# Substitutions in a minibinder against a Lupinus expansin-like protein

The target was an expansin-like EG45 domain-containing protein from Lupinus.

Target sequence: MTAAIKTLSILLFLGLISEGYGSGSRFCRNSDVNLNQSQSGAQVKGKPEWVVTITNKCPCVIQQVTLNCTGFQTVEPIDSSTLKVSGDKCLLIDGKPINNDASVTFKYASDKSFPFNAINVAYNNC

Starting minibinder sequence: SEKEKRDKEILKQNQYNANLLEILSEIRKILRVIARSLKITIKILEKSGEEEDKELAKILKKILKITEKMIKIIEKMIKITNKIVAMNVKELMS

Structure prediction before any mutation:
Amino acid sequence: MTAAIKTLSILLFLGLISEGYGSGSRFCRNSDVNLNQSQSGAQVKGKPEWVVTITNKCPCVIQQVTLNCTGFQTVEPIDSSTLKVSGDKCLLIDGKPINNDASVTFKYASDKSFPFNAINVAYNNC
Amino acid sequence: SEKEKRDKEILKQNQYNANLLEILSEIRKILRVIARSLKITIKILEKSGEEEDKELAKILKKILKITEKMIKIIEKMIKITNKIVAMNVKELMS
Repeated sequence: MTAAIKTLSILLFLGLISEGYGSGSRFCRNSDVNLNQSQSGAQVKGKPEWVVTITNKCPCVIQQVTLNCTGFQTVEPIDSSTLKVSGDKCLLIDGKPINNDASVTFKYASDKSFPFNAINVAYNNC
Repeated sequence: SEKEKRDKEILKQNQYNANLLEILSEIRKILRVIARSLKITIKILEKSGEEEDKELAKILKKILKITEKMIKIIEKMIKITNKIVAMNVKELMS
């Protein structure tokens, strides 16, 4: 009896510690979806080409990532499977999941960089 | 505008759903640790020659069954919540 109780207690404690500090410190936030953008150095139809990299820094899987695209215009078409532009909103990779530390990249061409920001993110596999 | 009000409501609901998904995922992790610990402890108790240990193993097996059922319920709730989020995004993009 006593040895079994100690064994169960040790296994529960070690298992919860293993999960608790890695996942229990805080929930993910939209700021954990890192968005970086820079010029590629190329031009498309006389306009600078921009490279946008969206990285998931959240320990959870993120999905259904939706960006504010109000007034977004590009002379370089973006494949809709990578970024679907629908009015003032954009859907990243058809809402498919992005693992922790994984990135999605797309390019556009415009005179100025566009200030994308995430307006919707769903989390999974935390 | 009416579109802006609709969009704000959808985004607010999906923020709630995102938080719910994180909570459900944490509960699932805890339940999985409990289930794993119970399985190991049950095996140790069954290998003992002590009658008291065999009776305890029977009790822990009942608790394990309940724990596994709870995991299945959580997984169903996650699946449903994900479907709602996807439907809301589809409406948002329309």

All structures and binding outcomes described here were predicted by computation, and none was measured experimentally.

## Trial 1: S25V

Ser25, in the binder's first helix, lay against the target's C-terminal Cys126. The S25V variant was predicted to associate with the target less readily than the starting design, which remained the running best. Valine still met Cys126, but binder Glu22 lost contact with that residue, and binder Ile23 with target Phe27. The branched side chain may have disturbed the fit of its neighbours.

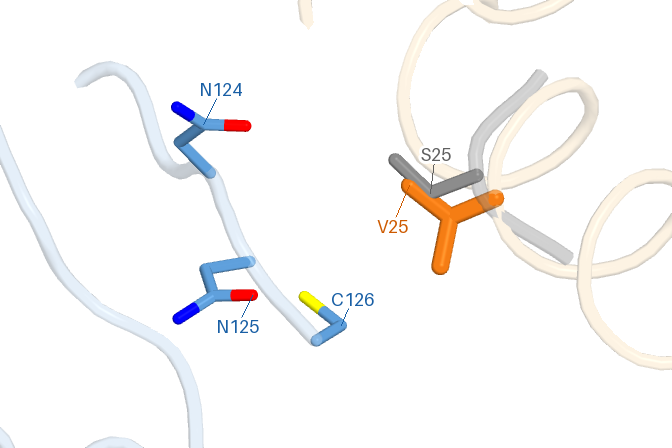
S25V near target Asn124, Asn125 and Cys126, with the old side chain in gray, the new one in orange and target residues in blue. The close-ups each come from a single predicted structure, whose polar contacts are dashed; the description keeps to bonds found in a majority of the models.

## Trial 2: L21Y

Binder Leu21, in the first helix, rested on target Tyr123. Set against the running best, the L21Y variant showed superior predicted binding and was carried forward. Tyrosine kept that contact and reached target Phe27, Asn124 and Cys126, hydrogen bonding to Asn124 and the backbone of Asn125 and Cys126. A ring tipped with a hydroxyl probably suited this mix of aromatic and polar groups, outweighing contacts lost between binder Ala18 and target Tyr123 and between binder Glu22 and target Cys28.

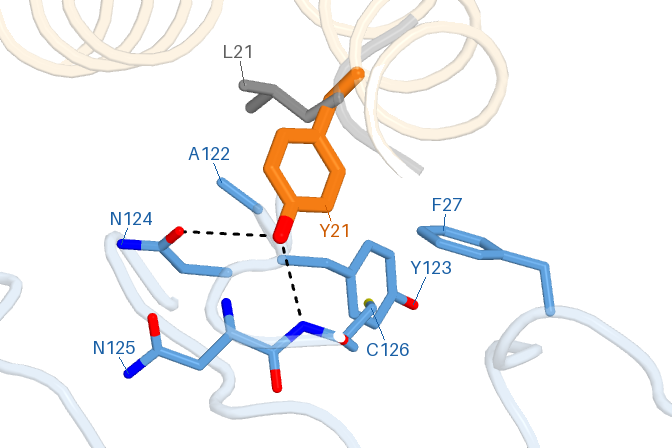
L21Y with target Phe27 and Ala122 through Cys126.

## Trial 3: L56Q

Leu56, in the binder's second helix, only grazed target Met1 and Ala4. The binder with L56Q was predicted to match the running best, and leucine was kept. Glutamine made similarly faint contact with target Thr2 and Ala4, suggesting that this position was too peripheral for its polarity to matter.

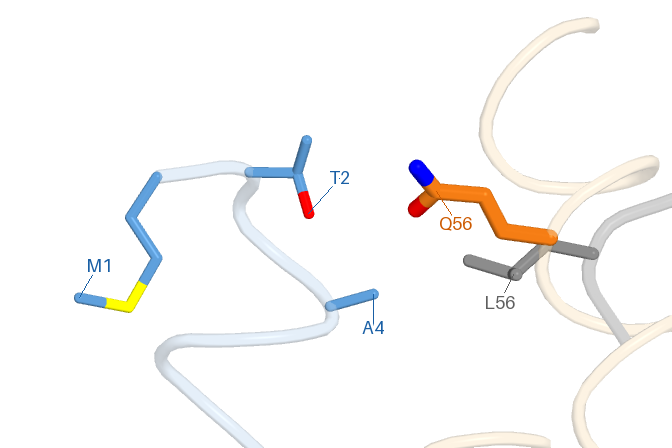
L56Q beside target Met1, Thr2 and Ala4.

## Trial 4: L38I

Leu38, in the binder's first helix, sat against Leu8 of the target's N-terminal helix. The L38I variant was expected to associate about as readily as the running best and was not retained. Isoleucine only brushed Leu8, so close packing here appeared to contribute little.

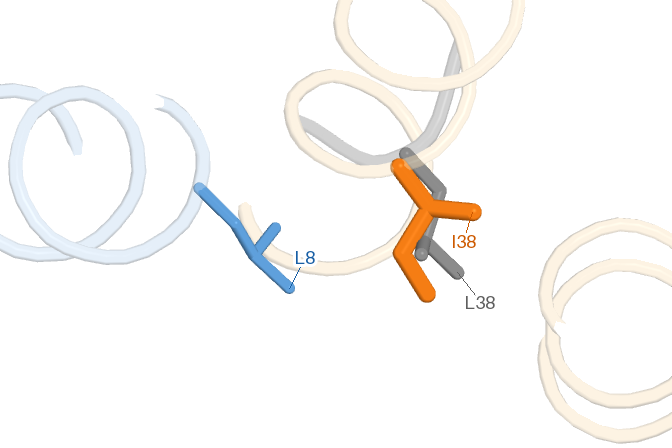
L38I opposite target Leu8.

## Trial 5: A86L

Binder Ala86, in the second helix, lay just within reach of target Gln64. Compared with the running best, the A86L variant was indistinguishable in computed binding, and alanine stayed. Despite its size, leucine also made only marginal contact with Gln64. Contacts gained and lost elsewhere may have offset one another.

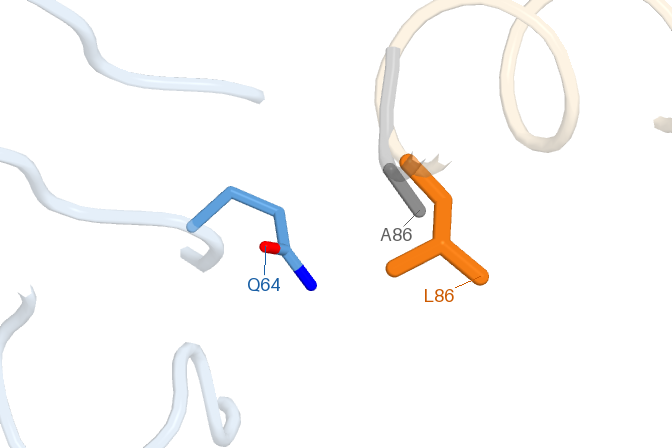
A86L near target Gln64.

## Trial 6: L92Q

Leu92, near the end of the binder's second helix, leaned on target Lys89. The binder with L92Q was predicted to underperform the running best by a wide margin and was discarded. The complex could not be modelled reliably, leaving the new contacts unknown. Leucine plausibly covered the hydrocarbon portion of the lysine side chain, a role for which a polar amide is poorly suited.

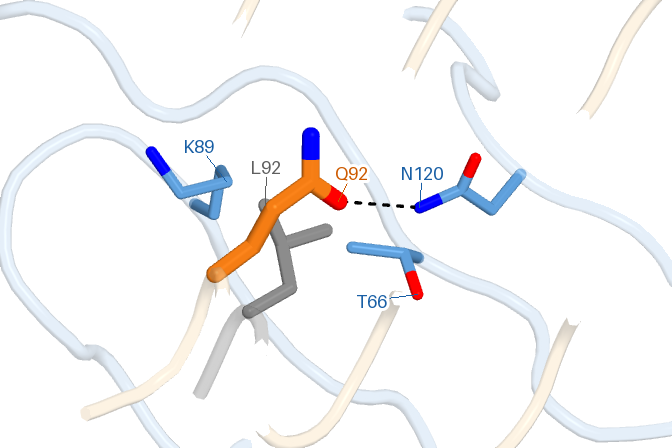
L92Q with target Thr66, Lys89 and Asn120.

## Trial 7: V89Q

Binder Val89, in the second helix, was seated against target Gln64 and Leu91. The V89Q variant was predicted to associate far less readily than the running best and was rejected. No dependable bound arrangement emerged. A longer, polar side chain may have fitted badly where compact, nonpolar valine had met the target's leucine.

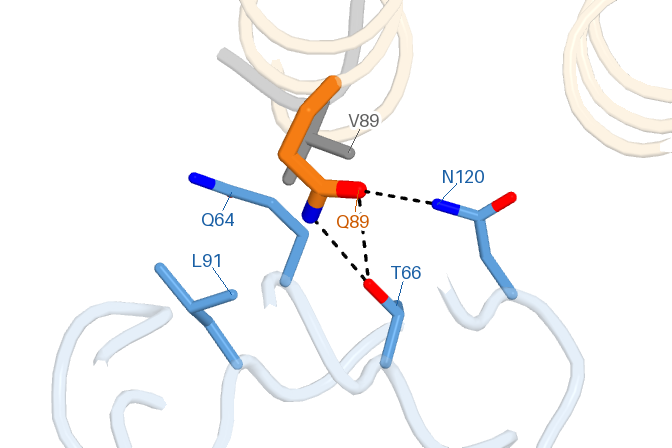
V89Q with target Gln64, Thr66, Leu91 and Asn120.

## Trial 8: N14M

Asn14, in the binder's first helix, formed a hydrogen bond with target Asn120. Against the running best, the modelled binding of the N14M variant was inferior, so asparagine was kept. Methionine touched Asn120 without bonding to it, and binder Leu11 lost contact with the same residue. Removing the target amide's polar partner probably cost more than was recovered by a new hydrogen bond from binder Asn82 to target Asn124.

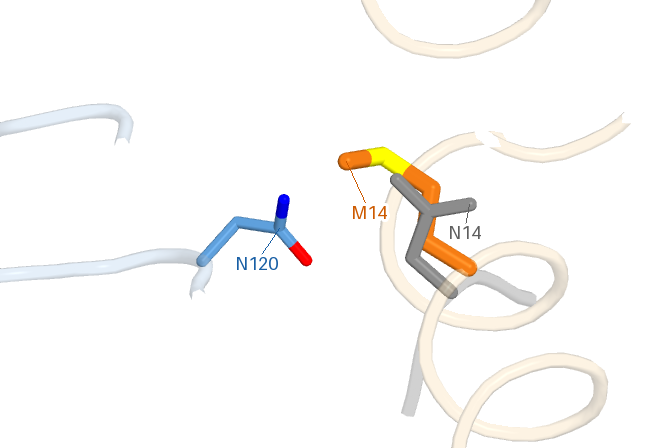
N14M beside target Asn120.

## Trial 9: E22Q

In the running best, Glu22 of the binder's first helix lay against target Phe27. The binder with E22Q was predicted to outbind that design by a large margin and became the running best. Glutamine contacted target Phe27, Cys28 and Tyr123 and restored the hydrogen bond to the Cys28 backbone. Binder Leu11, Ala18 and Ile23 regained contacts with target Ile119, Tyr123 and Phe27, respectively.

There were also losses: binder Lys3 gave up a salt bridge with target Asp88, and binder Tyr21 its contact with target Phe27 and its bond to the target's Cys126 backbone. The net gain probably arose because a neutral amide is easier to bury among aromatic rings than a carboxylate, and can both donate and accept hydrogen bonds.

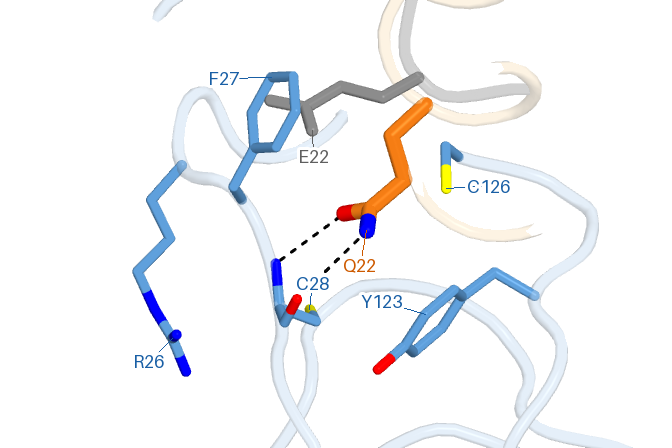
E22Q among target Arg26, Phe27, Cys28, Tyr123 and Cys126.

## Trial 10: K3E

Lys3, at the start of the binder's first helix, placed its positive charge near that of target Lys89. The K3E variant was computed to associate about as readily as the running best and was not adopted. Glutamate removed the like-charge pairing but scarcely reached Lys89. Water may have screened either charge at this edge of the interface, and binder Glu4 now lay near the similarly charged target Asp88.

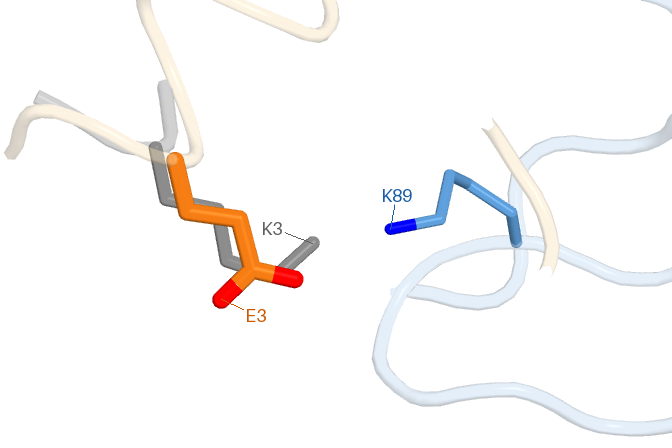
K3E near target Lys89.

## Trial 11: T41I

Binder Thr41, in the first helix, made light contact with target Ala4, Thr7, Leu8 and Leu11. The predicted binding of the T41I variant could not be distinguished from that of the running best, and threonine remained. Isoleucine settled against target Thr7 and Leu8, while binder Ser37 and Leu45 lost contact with target Leu11 and Ala4, respectively. Packing seemed merely to have been redistributed along the helix.

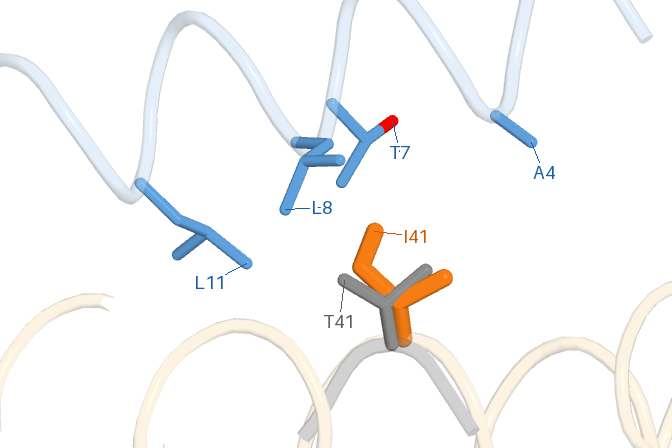
T41I facing target Ala4, Thr7, Leu8 and Leu11.

## Trial 12: V89N

Binder Val89 still rested on target Gln64 and Leu91. The binder with V89N was expected to underperform the running best and was set aside. Asparagine hydrogen bonded to target Gln64 and Asn120 but no longer packed against Leu91. Binder Val85 also lost contact with target Gln64, and binder Met93 lost its packing against target Lys84 and Ser86. Together with V89Q, this suggested that nonpolar packing mattered more here than added hydrogen bonds.

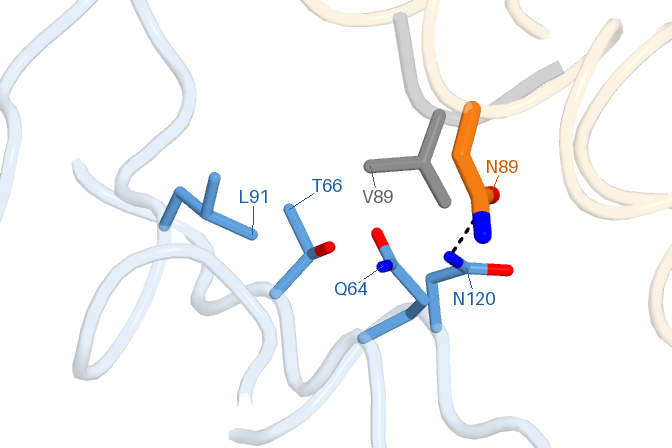
V89N among target Gln64, Thr66, Leu91 and Asn120.

## Trial 13: L45V

Leu45, late in the binder's first helix, touched target Ala4. The L45V variant was predicted to associate about as readily as the running best, which was left unchanged. Valine preserved the contact, so a shorter nonpolar side chain appeared sufficient.

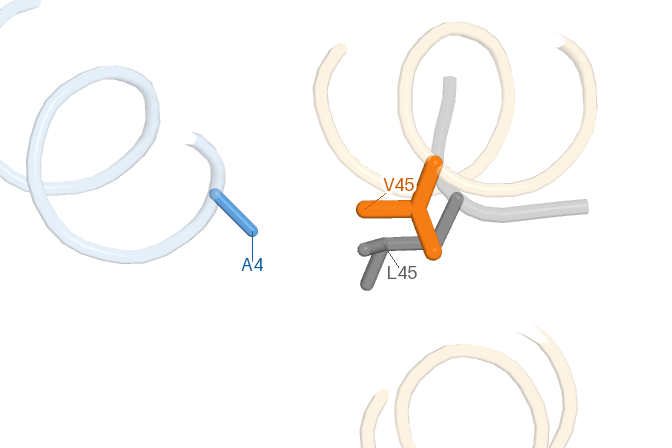
L45V beside target Ala4.

## Trial 14: L92I

Binder Leu92 lay against target Lys89. When set against the running best, the L92I variant showed equivalent computed binding and was not carried forward. Isoleucine maintained the contact with Lys89. Given the result for glutamine, hydrophobic character seemed more important at this position than the exact branching.

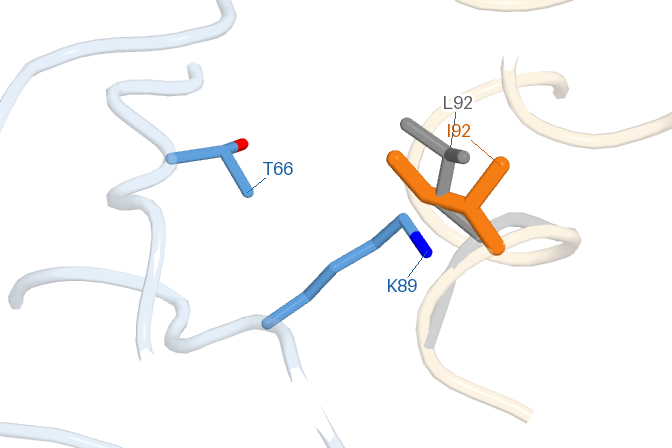
L92I with target Thr66 and Lys89.

## Trial 15: Q22Y

Binder Gln22 contacted target Phe27, Cys28 and Tyr123 and hydrogen bonded to the Cys28 backbone. The binder with Q22Y was predicted to fall short of the running best, and glutamine was retained. Tyrosine kept these interactions and also reached target Cys60 and Cys126, but binder Leu11 lost contact with target Ile119, and binder Ile23 with target Phe27. The bulky ring may have gained local contacts at the expense of the seating of the first helix.

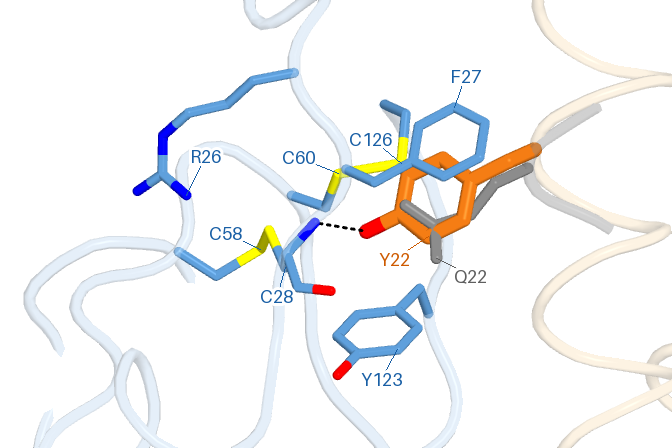
Q22Y among target residues including Phe27, Cys28, Cys60, Tyr123 and Cys126.

## Trial 16: A86V

Binder Ala86 made only glancing contact with target Gln64. The A86V variant was modelled as associating about as readily as the running best and was not kept. Valine packed more closely against Gln64, while binder Val33 lost contact with target Leu12. As with leucine, extra hydrocarbon beside this polar target residue appeared to offer little.

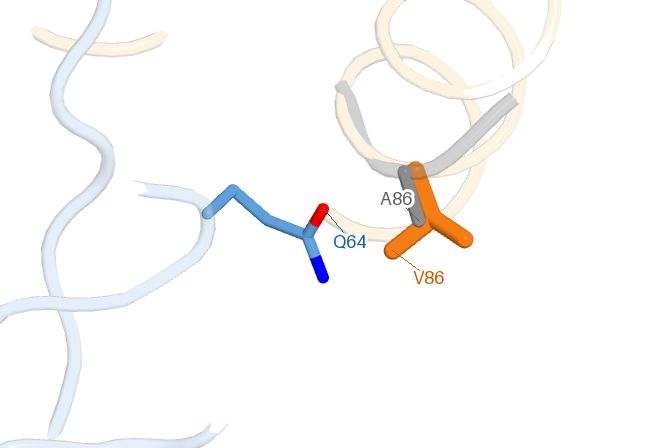
A86V next to target Gln64.

## Trial 17: N82T

In the running best, Asn82 of the binder's second helix only skimmed target Gln63, Tyr123 and Asn124. Compared with that design, the N82T variant was indistinguishable in predicted binding, and asparagine stayed. Threonine retained just a faint contact with Gln63, suggesting that neither side chain supplied much of the interface.

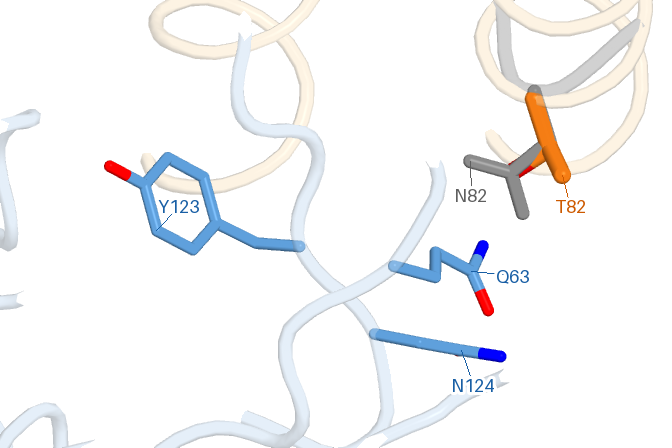
N82T near target Gln63, Tyr123 and Asn124.

## Trial 18: I40L

Ile40, in the binder's first helix, sat against target Leu11. The binder with I40L was predicted to match the running best and was not adopted. Leucine made the same contact, consistent with a hydrophobic surface that accepted either isomer.

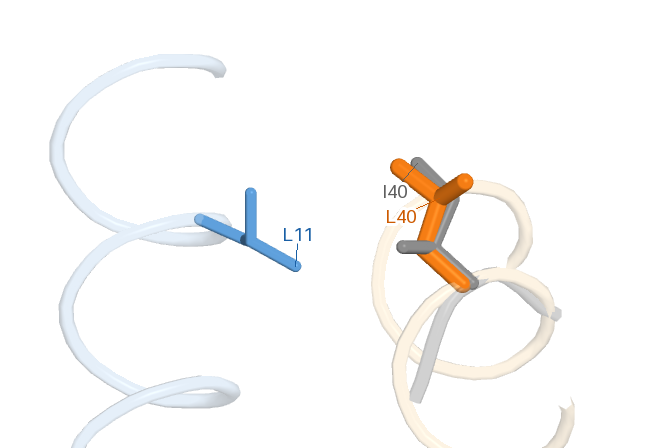
I40L opposite target Leu11.

## Final design and the target's preferences

The best design overall was that of trial 9, carrying L21Y and E22Q. Its predicted binding was far better than that of the starting design, and its interface was modelled with confidence.

Final minibinder sequence: SEKEKRDKEILKQNQYNANLYQILSEIRKILRVIARSLKITIKILEKSGEEEDKELAKILKKILKITEKMIKIIEKMIKITNKIVAMNVKELMS

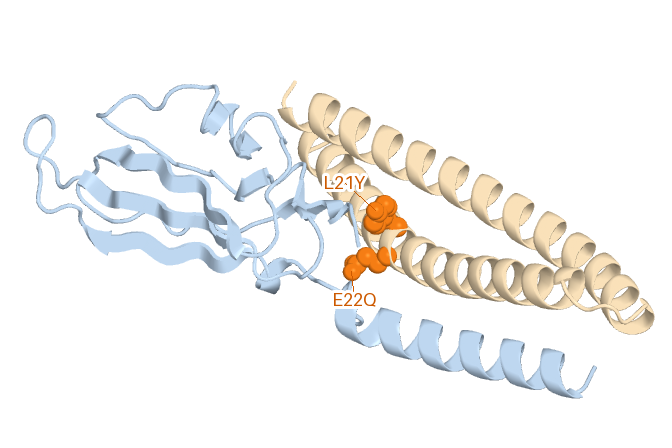
The final complex, with the target in pale blue, the binder in pale orange and the side chains introduced by L21Y and E22Q as orange spheres.

The predictions favored uncharged, hydrogen-bonding side chains where the binder's first helix met target Phe27, Cys28 and the C-terminal stretch from Tyr123 to Cys126. Tyrosine was preferred to leucine at binder position 21, and glutamine to both charged glutamate and bulky tyrosine at 22. Along the same helix, they favored keeping the small Ser25 over valine, and Asn14, the polar partner of target Asn120, over methionine.

On the binder's second helix, the predictions favored aliphatic side chains: valine at 89 against target Gln64 and Leu91, and leucine or isoleucine at 92 against target Lys89. Polar amides were the substitutions to avoid there, even when they formed new hydrogen bonds. The changes tried at binder positions 3, 82 and 86, and at 38, 40, 41, 45 and 56 facing the target's N-terminal helix, left predicted binding essentially unchanged.